Designing a Minibinder for YojE

The target is YojE from Bacillaceae, with the sequence: MDGKDLLHAYRQLWVNRSLTVEKNEIETLFIAIEKDLKDEMTHPRLRKSFNEKFHLAIKRIVSSLLSDNQKVKLIDCHIVVLEKLKKNNEGER

The starting binder has the sequence: SEEEKERLRKMTERLMRKIRAMIRKLERALRRLENGEVDEDDPPEFTIEQNEEMISTYKQVIRLGKRVLAQL

Structure prediction before any mutation:
């Protein structure tokens, strides 16, 4: 499954979300996931934690009509981003 | 062709390694939730119902990953 197919699967999780297009589909996908897990569309004082956003994203993927392979690959991408975000917070200390 | 079969085998092995790693990470997270461990990034206000939902979701993902591995 290439990056175009994976980005297409990710877009199906959302009703009307527009994604900022980057240089390629994989970069677009990972930036979109990062923004979602950071809760960037929410006022800073009300933002959910990385872990809560991660659980909501996984729940959305599991509940979707995507294939098992699409679900597994998207979940792996979210784990990669979550670990990156947690590592960055630790490094800020 | 033999070359094509080798390419498919390598792609399959790479995918299987990623899925196994995903399963191990989720199993670790599941054990933390079941043991009542609190991640510093978790909000302290997770209800019992929210915690149970998260456990159920992680079990579903682990089963999904194992199902995909069995198909490869």
């Amino acid at each position: 499954m290439d990056g175009k197919d994976l980005l297409h699967a990710y877009r199906q999780l959302w009703v009307n979300r527009s994604l900022t297009v980057e240089k390629n589909e994989i970069e677009t996908l990972f930036i979109a996931i990062e923004k979602d897990l950071k809760d960037e569309m929410t006022h800073p004082r009300l933002r959910k934690s990385f872990n809560e956003k991660f659980h909501l994203a996984i729940k959305r993927i599991v509940s979707s009509l995507l294939s098992d392979n699409q679900k597994v690959k998207l979940i792996d991408c979210h784990i990669v981003v979550l670990e990156k975000l947690k590592k960055n917070n630790e490094g800020e200390r | 062709s033999e070359e094509e079969k080798e390419r498919l085998r390598k792609m399959t092995e790479r995918l299987m390694r990623k899925i196994r790693a995903m399963i191990r990470k989720l199993e670790r997270a599941l054990r933390r939730l079941e043991n009542g461990e609190v991640d510093e990034d978790d909000p302290p206000e997770f209800t019992i119902e929210q915690n149970e939902e998260m456990i159920s979701t992680y079990k579903q993902v682990i089963r999904l990953g194992k199902r995909v591995l069995a198909q490869l």

All structures and binding effects described here are computed rather than measured, and may be mistaken.

The first trial makes the replacements M11→L + L15→M + E53→D in the binder. On its first helix, M11 has no lasting target contact and L15 rests against target K73; on its second, E53 forms a salt bridge with target K59. Relative to the starting design, the result is predicted to be a better binder. The three positions keep their roles, and binder T57 now also touches target K59. The shorter aspartate may hold that lysine closer, although this trial alone cannot apportion credit. The variant becomes the parent sequence, the best design so far and the basis for further replacements.

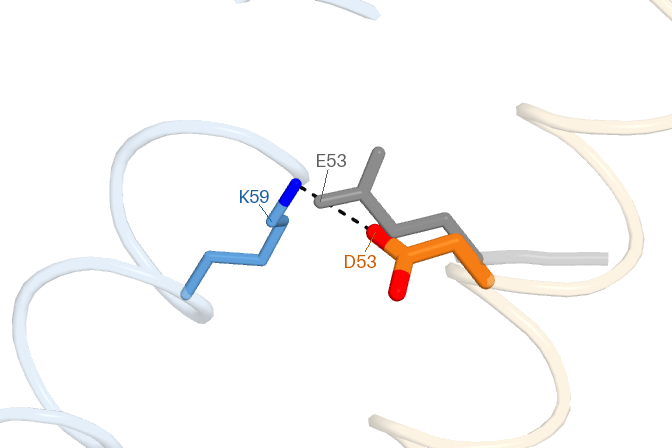
E53→D beside target K59, with the old side chain gray, the new one orange and the target residue blue. In every panel, a dashed line is a polar contact in that particular model; the text goes by what most predictions agree on, which may be fewer bonds.

The second trial is M22→I + K25→A + M54→R. Binder M22 lies across target V72, I75 and I79, K25 pairs with target E83, and M54 touches target H55. These replacements likely make a far looser binder than the parent sequence. I22 reaches only target I79, A25 loses the salt bridge, and R54 stays against target H55. New polar contacts elsewhere apparently fail to repay the lost packing and charge pair.

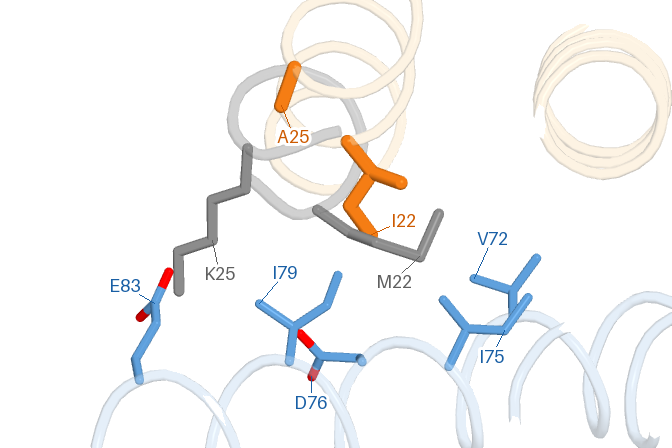
M22→I + K25→A with target V72, I75, D76, I79 and E83.

The third trial, D53→E, restores glutamate where the binder's aspartate pairs with target K59. With it in place, predicted binding falls. The salt bridge survives, but binder M15 loses touch with target K73. Since the charge is unchanged, the preference for aspartate probably reflects side-chain length.

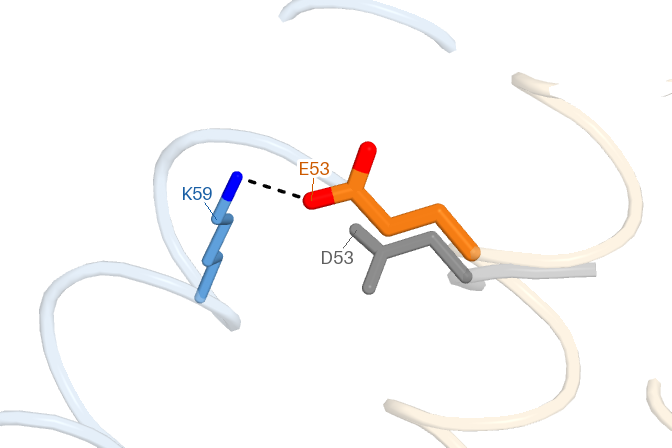
D53→E beside target K59.

The fourth trial is F46→H + D53→W. F46, in the binder's loop, sits against target N51 and E52, while D53 pairs with target K59. The variant is predicted to underperform the parent sequence by a wide margin. It cannot be placed reliably on the target, so its contacts are unknown. Trading a small charge partner for a bulky ring is a plausible cause, but the loop replacement may also contribute.

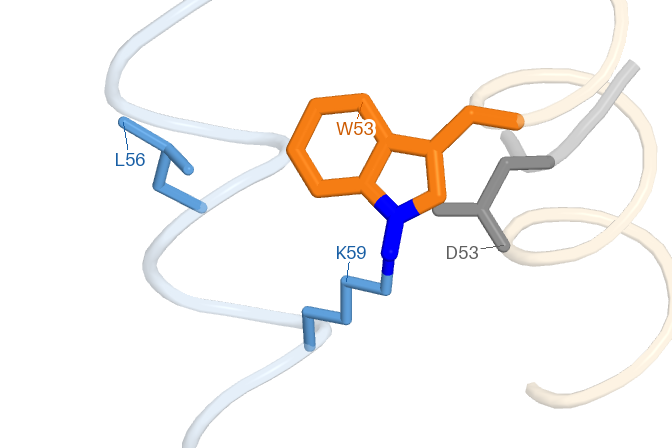
D53→W with target L56 and K59.

The fifth trial is M22→V + G65→M. Binder M22 covers target V72, I75 and I79, whereas G65 only grazes target V72. Adding this pair should make binding much weaker. V22 touches target D76 and I79, M65 takes over target V72 and I75, and binder M15 leaves target K73. Valine may be too short here, or methionine may crowd a space that suits glycine.

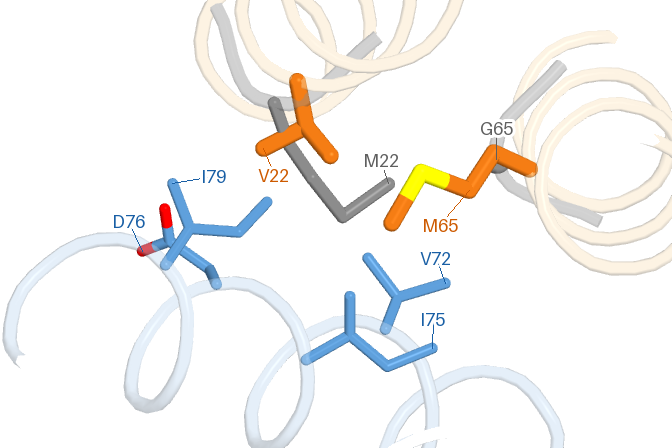
M22→V + G65→M with target V72, I75, D76 and I79.

The sixth trial is E45→R + M54→Q. Binder E45 hydrogen-bonds to target S49, and M54 leans on target H55. The pair yields a poorer predicted binder than the parent sequence. R45 finds no stable partner, Q54 still meets target H55, and binder D42 takes the place of F46 against target N51. The cost could lie in the lost hydrogen bond or in a more polar neighbor for the histidine ring.

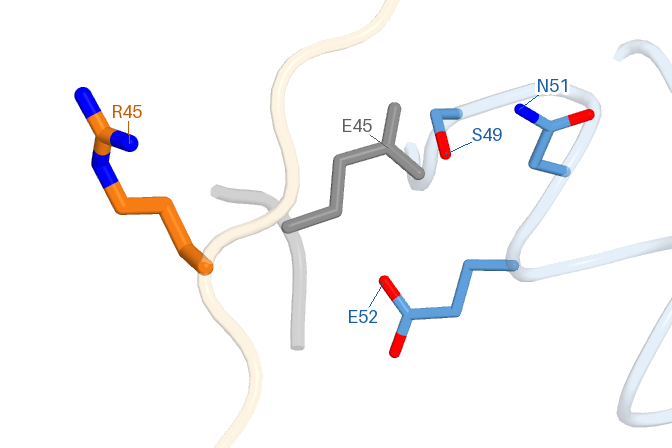
E45→R with target S49, N51 and E52.

The seventh trial, K10→A + R28→E, changes two first-helix residues that make no sustained contact with the target. It likely gives a tighter binder than the parent sequence. Neither new residue engages the target, but the loop contacts change: binder D39 bonds to target N51 and K86, and D42 to target S49, while E45 leaves target S49 and F46 leaves target N51. Any benefit seems indirect, perhaps through helix stability or reduced positive charge. Both replacements enter the parent sequence.

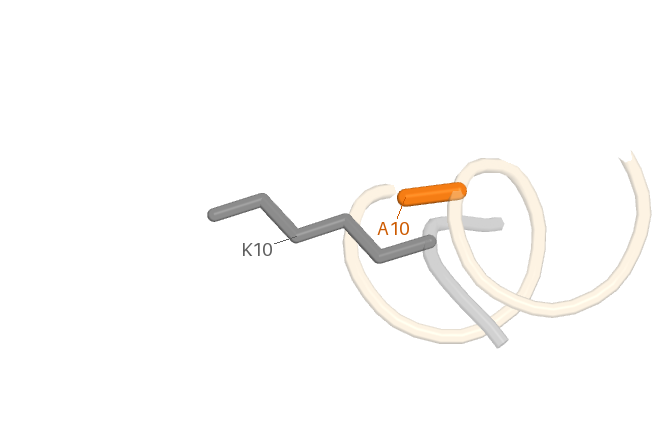
K10→A, with no target residue near enough to draw.

The eighth trial is K18→I + I19→V + Q50→V. Binder I19 rests on target V72, while K18 and Q50 only brush target D76 and E52, respectively. With these replacements in place, computed binding falls. I18 presses against target D76, V19 keeps target V72, now joined by binder M15, and V50 has no lasting contact. Setting a hydrophobic group against a carboxylate may be unfavorable, as may putting two valines into helices.

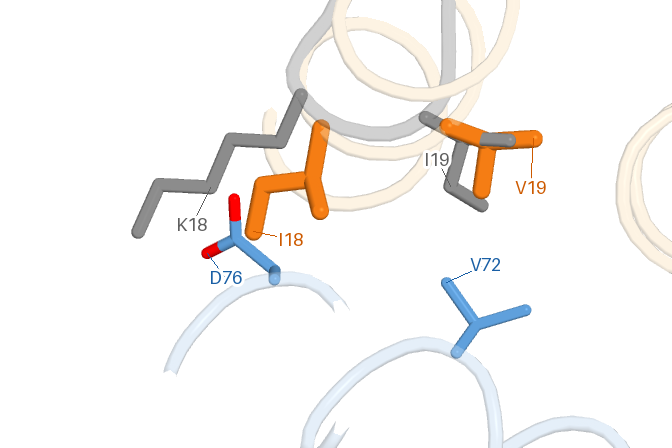
K18→I + I19→V with target V72 and D76.

The ninth trial, Y58→F, removes the hydroxyl from a binder ring that lies against target F54. The variant is predicted to roughly match the parent sequence, which is retained. The ring contact persists and binder T57 gains a hydrogen bond to target H55, while several loop contacts disappear. The hydroxyl therefore appears dispensable.

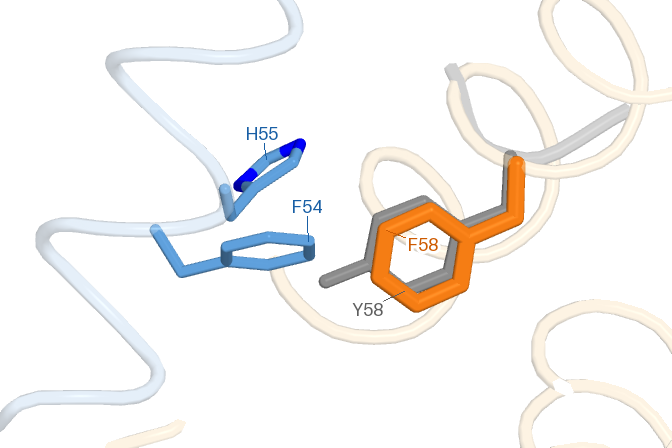
Y58→F with target F54 and H55.

The tenth trial repeats D53→E in the current parent sequence, where D53 touches and hydrogen-bonds to target H55 besides pairing with target K59. The replacement should make binding weaker. E53 keeps only the salt bridge, and several loop contacts are lost. As in the third trial, the extra methylene seems to position the carboxylate less well.

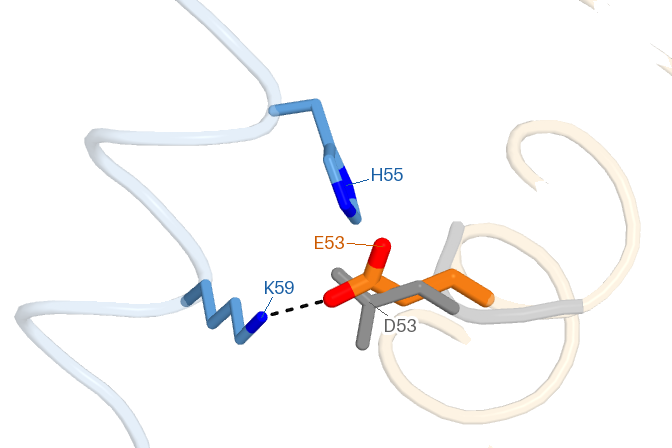
D53→E with target H55 and K59.

The eleventh trial, L30→K, replaces a first-helix leucine that has no regular contact with the target. It produces a better predicted binder than the parent sequence. K30 does not engage the target either, but the binder shifts position. Binder L8 now meets target N69 and K73, and L11 meets target V72, while I19 gives up target V72 and M22 gives up target V72 and I75. Both now lie against target F54. Lysine may suit an exposed site better than leucine, though no direct contact explains the shift. K30 is carried forward.

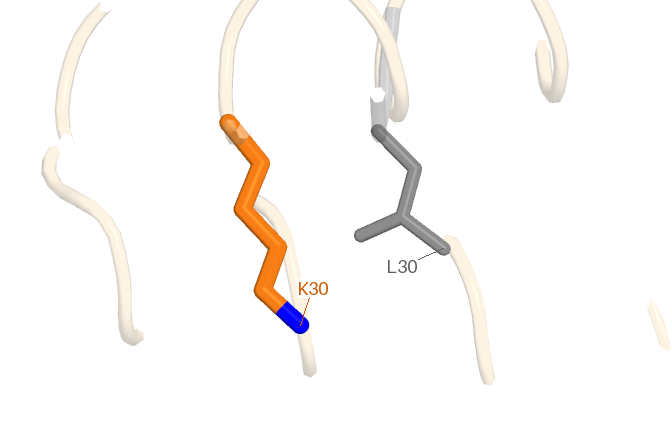
L30→K, with the old binder superimposed on the new pose and no target residue near enough to draw.

The twelfth trial makes M22→I alone, at a binder position now touching target F54. The result is likely neither tighter nor looser than the parent sequence, and is not kept. I22 maintains that contact, and binder Y58 gains a hydrogen bond to the backbone of target H55. In this pose a shorter hydrophobic side chain appears sufficient.

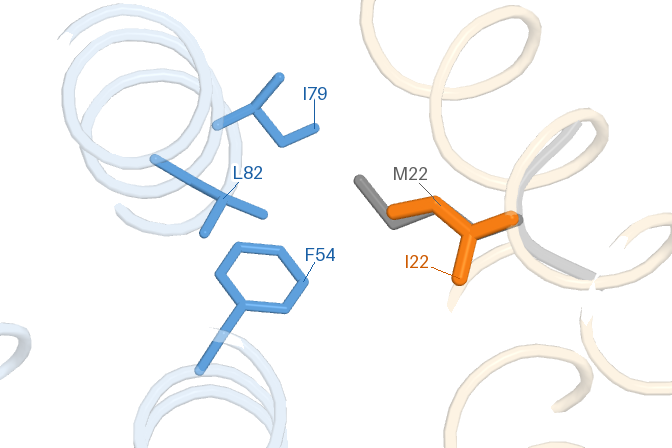
M22→I with target F54, I79 and L82.

The thirteenth trial is I19→L + R67→S. Binder I19 contacts target F54 and I79, and R67 forms a salt bridge with target D68. With both in place, predicted binding stays about level, and the parent sequence stands. L19 retains only target I79, and S67 scarcely reaches target D68. The salt bridge may be worth little, as is common for charge pairs exposed to water.

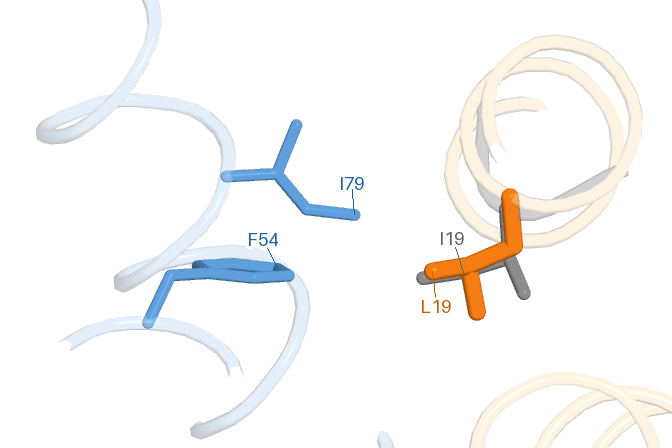
I19→L with target F54 and I79.

The fourteenth trial is Q60→L + L64→F. Binder Q60 touches target V62, and L64 sits among target D68, K71 and V72. The variant is computed to perform much like the parent sequence and is set aside. L60 keeps target V62, F64 meets target V62 and K71, and the hydrogen bond to target H55 passes from binder T57 to D53. The added hydrophobic surface seems merely to exchange contacts.

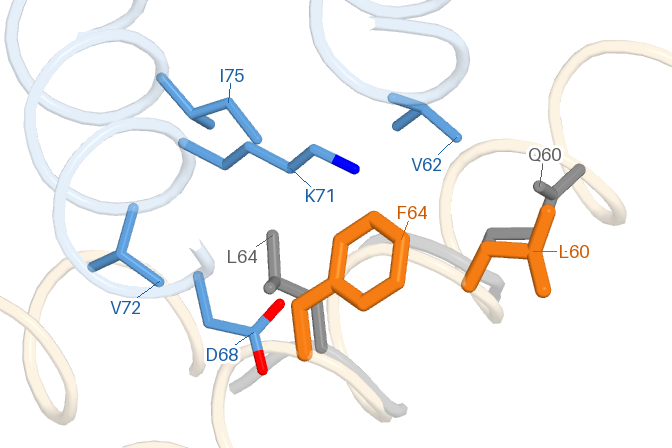
Q60→L + L64→F with target V62, D68, K71, V72 and I75.

The fifteenth trial, M22→V, shortens the binder side chain resting on target F54. It should make little difference to binding, so the parent sequence keeps methionine. V22 has no persistent target contact, which suggests that this position contributes little in the shifted pose.

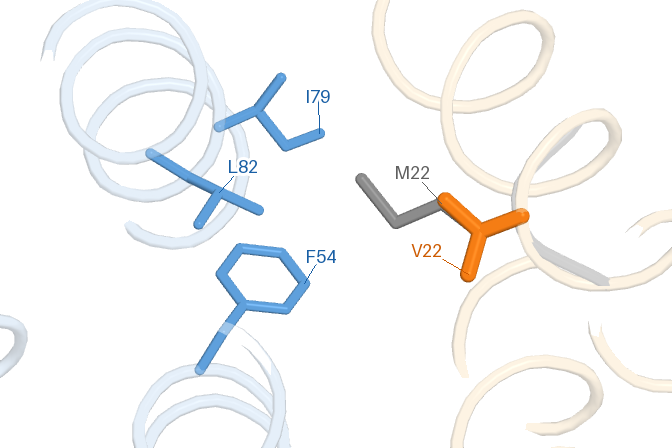
M22→V with target F54, I79 and L82.

The sixteenth trial, L11→M + M15→L, restores two starting residues. Binder L11 touches target V72, K73 and D76, and M15 covers target V72, I75 and I79. The variant is predicted to be about equivalent to the parent sequence and is not adopted. M11 loses target V72, L15 adds target D76, and binder T12 and K18 lose some packing. Either arrangement of these similarly sized hydrophobic residues seems to serve.

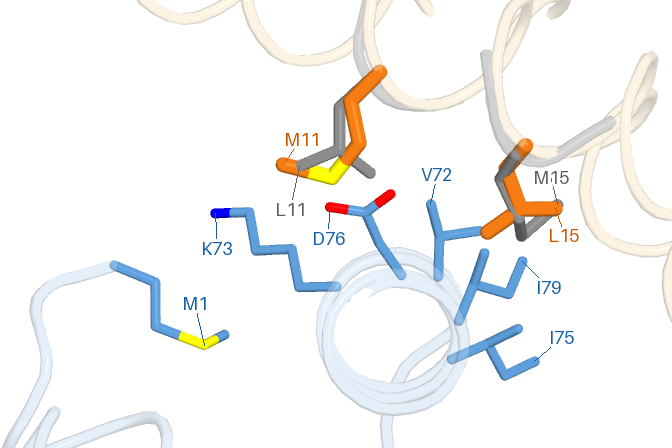
L11→M + M15→L with target V72, K73, I75, D76 and I79.

The seventeenth trial is R14→K + K18→E. Binder R14 pairs with target D76, while K18 lies along target I79 and pairs with target E83. Binding is likely neither tighter nor looser, leaving the parent sequence unchanged. K14 preserves its salt bridge, and E18 still touches target I79 but faces the like charge of target E83. The contacts do not explain why this reversal is tolerated; water may screen the charges.

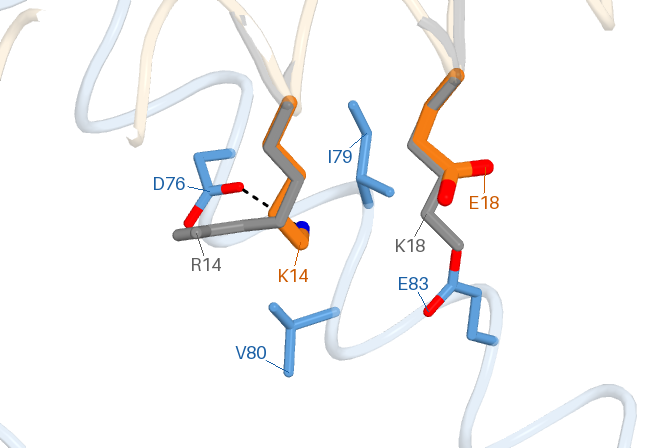
R14→K + K18→E with target D76, I79, V80 and E83.

The eighteenth trial is V61→W + V68→K. Binder V61 fits against target I75, and V68 against target D68 and V72. With these replacements in place, predicted binding falls sharply. W61 touches target V62 and I75, while K68 exchanges its packing for a hydrogen bond to target N69. Binder L8 loses target N69 and K73, and L11 also loses target K73. Either larger side chain could be prying the first helix away.

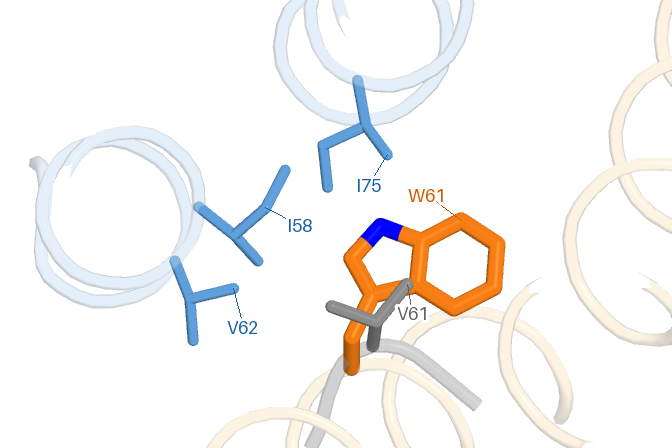
V61→W with target I58, V62 and I75.

The best design overall is the one from the eleventh trial, carrying K10→A + M11→L + L15→M + R28→E + L30→K + E53→D. Its interface is modelled with confidence, and it is predicted to bind far better than the starting design.

Its sequence is: SEEEKERLRALTERMMRKIRAMIRKLEEAKRRLENGEVDEDDPPEFTIEQNEDMISTYKQVIRLGKRVLAQL

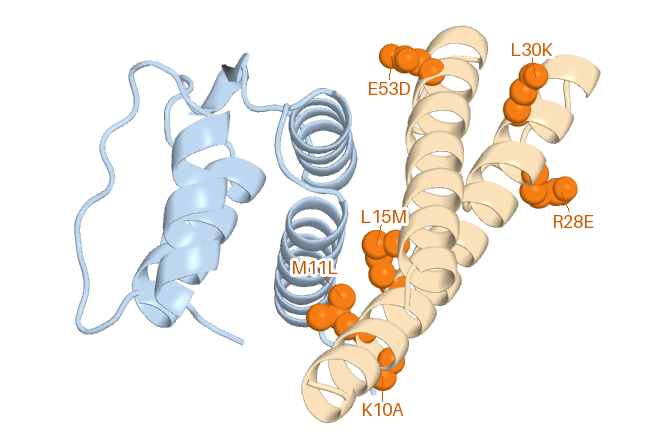
The final complex, with the target pale blue, the binder pale orange and side chains that differ from the start as orange spheres.

The predictions favor a binder that covers target V72, I75 and I79 with medium-sized hydrophobic side chains. Leucine or methionine serves at binder positions 11 and 15, supported by L8, I19, V61, L64 and V68. An aromatic ring at binder position 58 lies against target F54, and binder M54 and T57 meet target H55, while loop residues E45 and F46 cover target S49, N51 and E52. The clearest single preference at the interface is aspartate over glutamate at binder position 53, opposite target H55 and K59. Away from the interface, K30 and the pair A10 and E28 are also favored.

In the final pose, the predictions tolerate smaller hydrophobic residues at binder position 22 and variants lacking the salt bridge to target D68 or E83. They disfavor combinations that enlarge binder V61, G65 or V68, disturb the loop together with position 53 or 54, or thin the hydrophobic cover over target V72 and I75, although no single replacement in those combinations can be assigned the blame.